# A minibinder at a phenylalanine-centred site

A phenylalanine on one of the target's helices formed the centre of this site, with side chains from a strand and both helices of a 90-residue minibinder gathered around it. The target was a restriction endonuclease domain-containing protein, possibly represented here by a single domain.

Target sequence: MGPWSRYSPLQTPDPDTGTMNIEQTSSFAPLSRTPPNQPALPPSPPPTKKSSTSTSIASVRDLQHYCKDHSLLDEVKANEYTNIPLSKTFQPHYHITRIEQFIRCFDCYPTSILVRMPSPILEFVISGLEREYTIQQFLCGGKWQDVKLGRSSRVFLDNKNESRQPDIKFRHKQQHIPRVIIEVAYTQTEKGLDALASDYILKSDGEIKTVIGVNLNPWGKPSTVQEWKAVITDSDDPEYDEELRVERGPKKVFREADGSPANEEECITIPYSDFSDDSNAQEPGISISLQKIFEIYGGAEDMNTRSEVEEVDRPTKRVKCIGRTPSPIEQLKPEAEAKFLAAEKAAEDVGI

Starting binder: METLLAEYDVEIQGRRFSLEAFVDDDDDSDYGTLTAYYDGKFVLSIPFPKKPTAKSLRRAKRSLEFIVNYALNEYIYQYGEEALEERLSR

All structures were computed, and each effect came from comparing predicted interfaces, with nothing measured. Every variant was built on the best design so far, the incumbent, and judged against it.

## Helix 1 and the surroundings of F138

At the start, that phenylalanine, target F138, touched binder V43, L44, A71, L72, Y75, L84, R87 and L88. Binder helix 1 also lay against target R131, I135 and L139.

The first swap, S63I in helix 1, left the binder's predicted hold neither tighter nor looser. Neither serine nor isoleucine made a steady contact, so the added hydrocarbon apparently had nothing to bury itself against. The pose shifted and binder L84 left target F138. The starting design remained the incumbent.

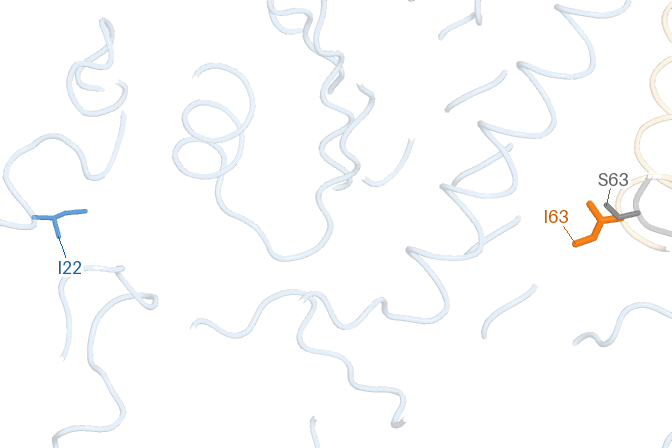
S63I is shown near target I22, with the old side chain in gray, the new one in orange and target residues in blue. Throughout, dashed lines are the polar contacts of just the one model drawn; only those that persist from model to model count as bonds in the text.

With Y75L in helix 1 and L88M in helix 2, the binder was predicted to underperform the incumbent. Like the tyrosine, L75 touched target F138 and L139, and M88 kept the leucine's contact with F138. However, the pose moved, separating binder E74 from L139 and binder L84 from F138. The original shapes may have fitted this hydrophobic patch more closely, although neither swap could be blamed individually. Both were dropped.

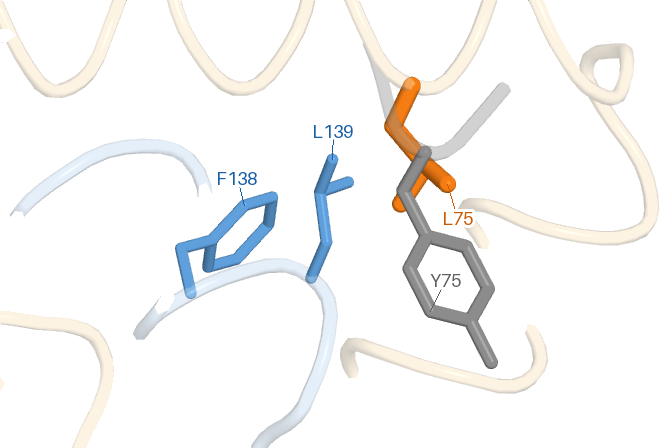
Y75L is shown with target F138 and L139.

Pairing L5V in strand 1 with S63Y probably made no real difference to predicted affinity. The shorter valine lost the leucine's contact with target F340, while the tyrosine only grazed target S127 and R131. Either both changes mattered little or they cancelled, and neither was kept.

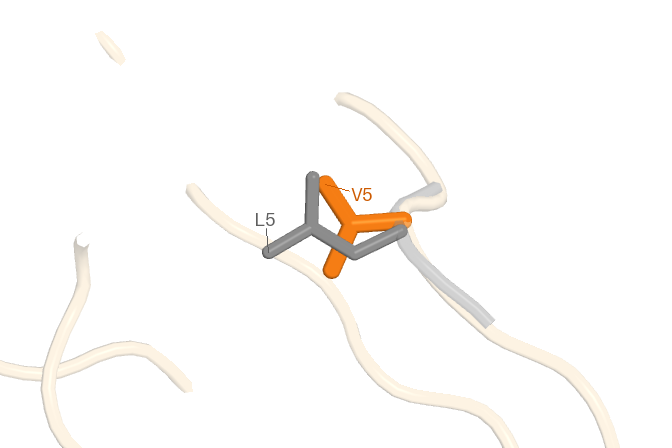
L5V is shown with the old binder laid onto the new pose and no target residue close enough to draw.

F42Q, in strand 4, loosened the modelled hold. The phenylalanine had rested against target Q145, which the glutamine scarcely reached. As the binder shifted, its F66 replaced its I67 against target R131. The loss could have reflected either the missing aromatic surface or this rearrangement, and F42 was retained.

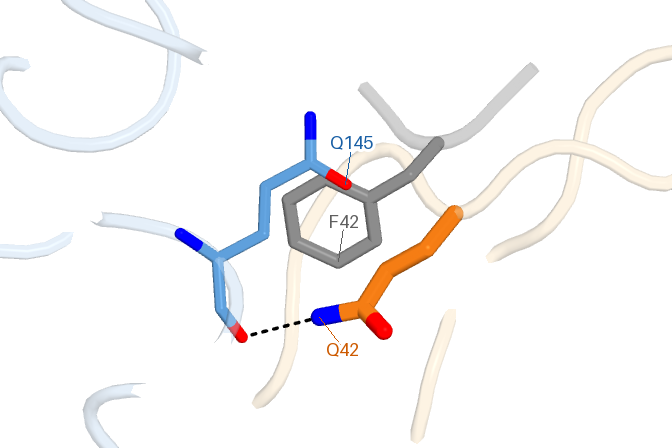
F42Q is shown with target Q145.

Carrying F66W and I67V in helix 1, the next variant outperformed the incumbent in the prediction. F66 had brushed target R131, whereas W66 had no steady partner. V67, though smaller than isoleucine, kept R131 and added target I135.

In the shifted pose, binder S29 hydrogen-bonded to the backbone of target R151, and binder D28 met target R154 while approaching the like-charged E100. The benefit may therefore have come from reseating the binder, but the two swaps were never separated. This variant became the incumbent.

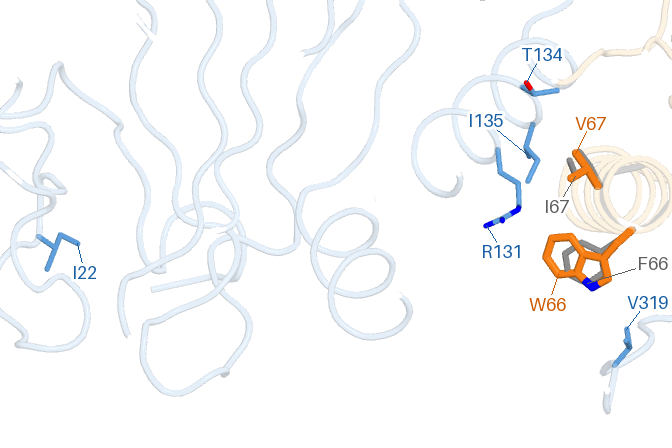
I67V and F66W are shown with target I22, R131, T134, I135 and V319.

## Strand 4 and the periphery

The combination of P52V, in a loop, and K61A, in helix 1, probably brought no real change in computed affinity. Position 52 had no steady contact with either side chain. Alanine gave up the lysine's contact with target E330, and binder Y31 slipped away from target S152. These contacts seemed dispensable in this setting, but the incumbent stood.

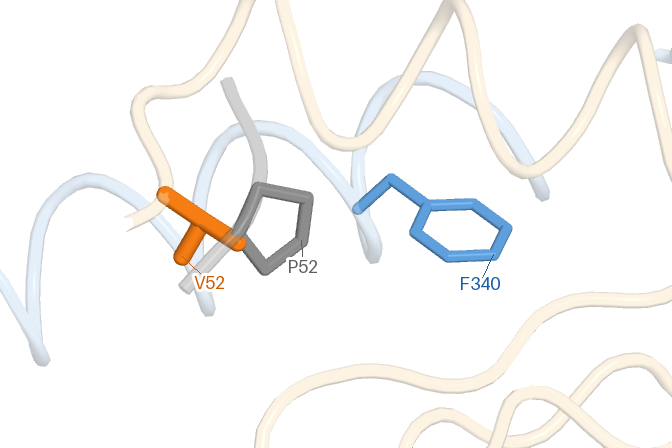
P52V is shown with target F340.

P47H, in strand 4, tightened the predicted hold. Proline had lain against target E130 and R151. Histidine kept both, added target L149, and hydrogen-bonded through its side chain to E130 and to the L149 backbone. Its own backbone also bonded to E130.

Proline lacks both a backbone NH and a polar side chain, so the gain plausibly came from supplying partners for these target groups. Binder F42 lost target Q145 in the process, suggesting that this contact was not essential in itself. H47 was carried forward.

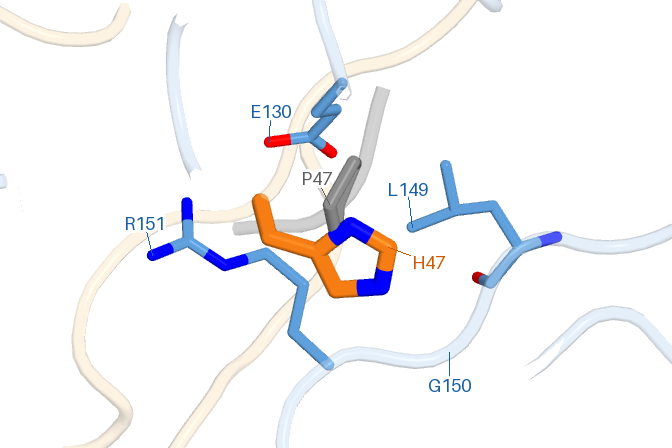
P47H is shown with target E130, L149, G150 and R151.

With E7T in strand 1, the modelled binder matched the incumbent. Neither residue engaged the target steadily, which probably explained why removing the charge mattered so little. The swap was set aside.

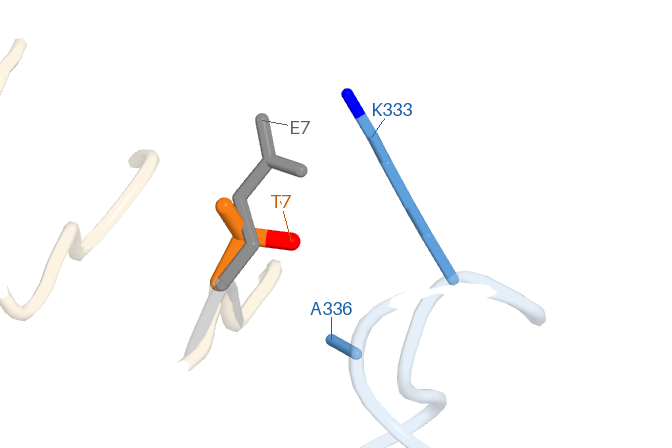
E7T is shown near target K333 and A336, with the old binder laid onto the new pose.

V43Y together with I46K, both in strand 4, probably cost affinity in the model. V43 had touched target F138, and I46 had lightly contacted target E130, R131 and T134. The binder now adopted a different pose, in which Y43 had no steady partner and K46 lay near the like-charged target R179. A bulky ring beside F138, a positive charge near R131, or both might have disfavoured the old arrangement. The pair was rejected.

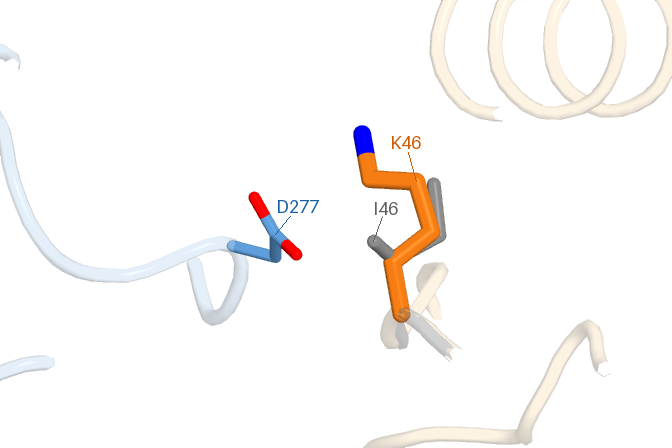
I46K is shown near target D277, with the old binder laid onto the new pose.

## Charged contacts and the loop before strand 3

S63E left the computed hold about as it was. In the incumbent, the serine just reached target R131, and glutamate turned that contact into a salt bridge. Such pairs often yield little because both charges must shed water to meet. Like isoleucine and tyrosine before it, glutamate offered no evident advantage here, and the incumbent was unchanged.

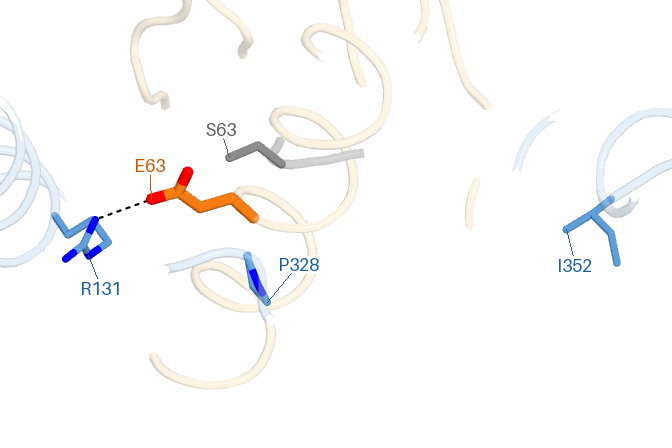
S63E is shown with target R131, P328 and I352.

With A54R in helix 1, the binder was again predicted to match the incumbent. Alanine had made no steady contact. Arginine lay against target L332, F340 and E344, formed salt bridges with E337 and E344, and bonded to E344 through its backbone. Binder T3 also met target K339, while binder L4 and L5 engaged target K333. The contacts did not explain why so much new interface brought no gain, and the swap was not adopted.

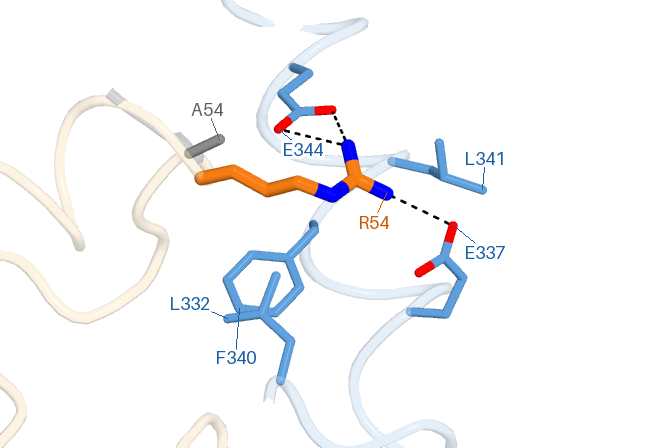
A54R is shown with target L332, E337, F340, L341 and E344, with the old binder laid onto the new pose.

Combining the loop swap D30P with S63E gave a probable gain in predicted affinity. D30 had formed a salt bridge with target R104. Proline gave that up but stayed against R104 and added target C105 and S152, while E63 again paired with target R131.

Because S63E alone had been neutral on the same incumbent, D30P probably made the difference, either by itself or in concert with E63. Its ring may have stiffened the loop while presenting a compact surface to the target. Both swaps entered the incumbent.

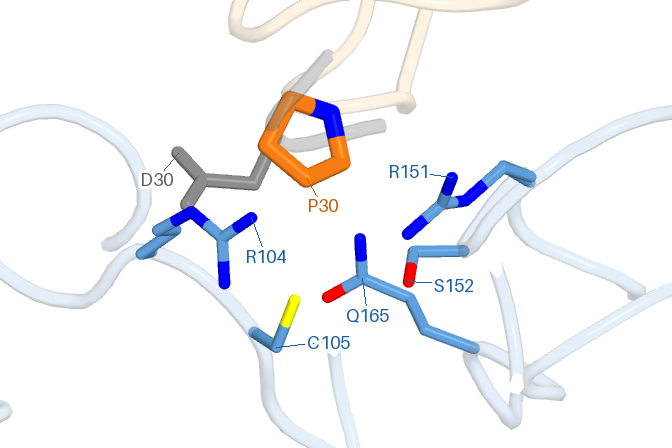
D30P is shown with target R104, C105, R151, S152 and Q165.

D28K, in the same loop, made the predicted hold neither tighter nor looser. Lysine replaced the aspartate's like-charge approach to target E100 with a salt bridge. It also gained a hydrogen bond to target T97 and a backbone-to-backbone bond with target R154, while preserving the contacts with R154 and Q165. Despite this attractive chemistry, the contacts offered no explanation for the flat result, and D28 stayed.

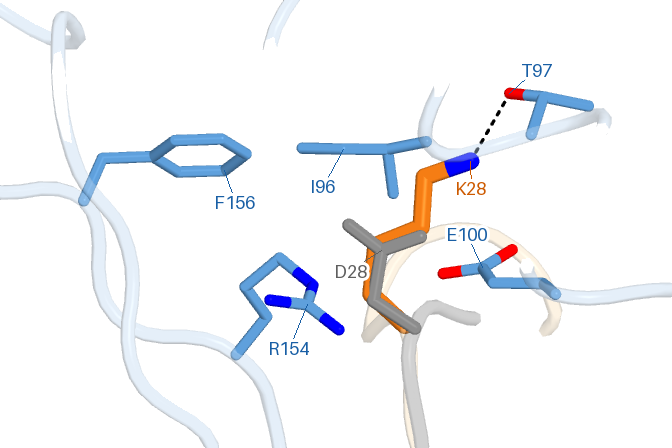
D28K is shown with target I96, T97, E100, R154 and F156.

## The assembled interface

The best design carried D30P, P47H, S63E, F66W and I67V. It was predicted to bind far better than the starting design, and its interface was modelled with confidence.

Final binder: METLLAEYDVEIQGRRFSLEAFVDDDDDSPYGTLTAYYDGKFVLSIHFPKKPTAKSLRRAKRELEWVVNYALNEYIYQYGEEALEERLSR

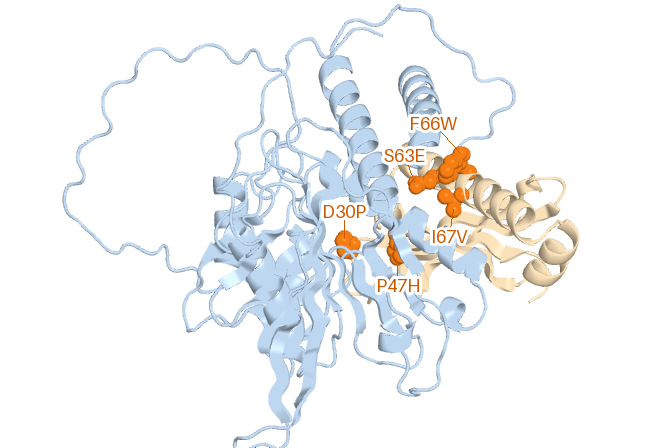
The whole final complex is shown with the target in pale blue, the binder in pale orange and side chains that differ from the start as orange spheres.

The predictions favoured a largely hydrophobic enclosure for target F138, built from binder V43, A71, L72, Y75, L84 and L88, with R87 bonding to the F138 backbone. Beside it, binder V67 and Y70 covered target I135, and binder E74 and Y75 met target L139. The smaller valine at 67 was favoured as a pair with W66.

The polar side of the site favoured a hydrogen-bonding side chain at binder position 47, where histidine joined target E130 and L149. In the loop, compact P30 suited target R104, C105 and S152, at least alongside E63. Nearby, binder S29 bonded to the backbone of target R151, and binder Y31 bonded to target R104, E123 and R151.

The predictions argued against F42Q and against the pairs Y75L with L88M and V43Y with I46K. They also gave little reason to pursue salt bridges for their own sake, since those added singly at binder positions 28, 54 and 63 left the expected affinity about the same.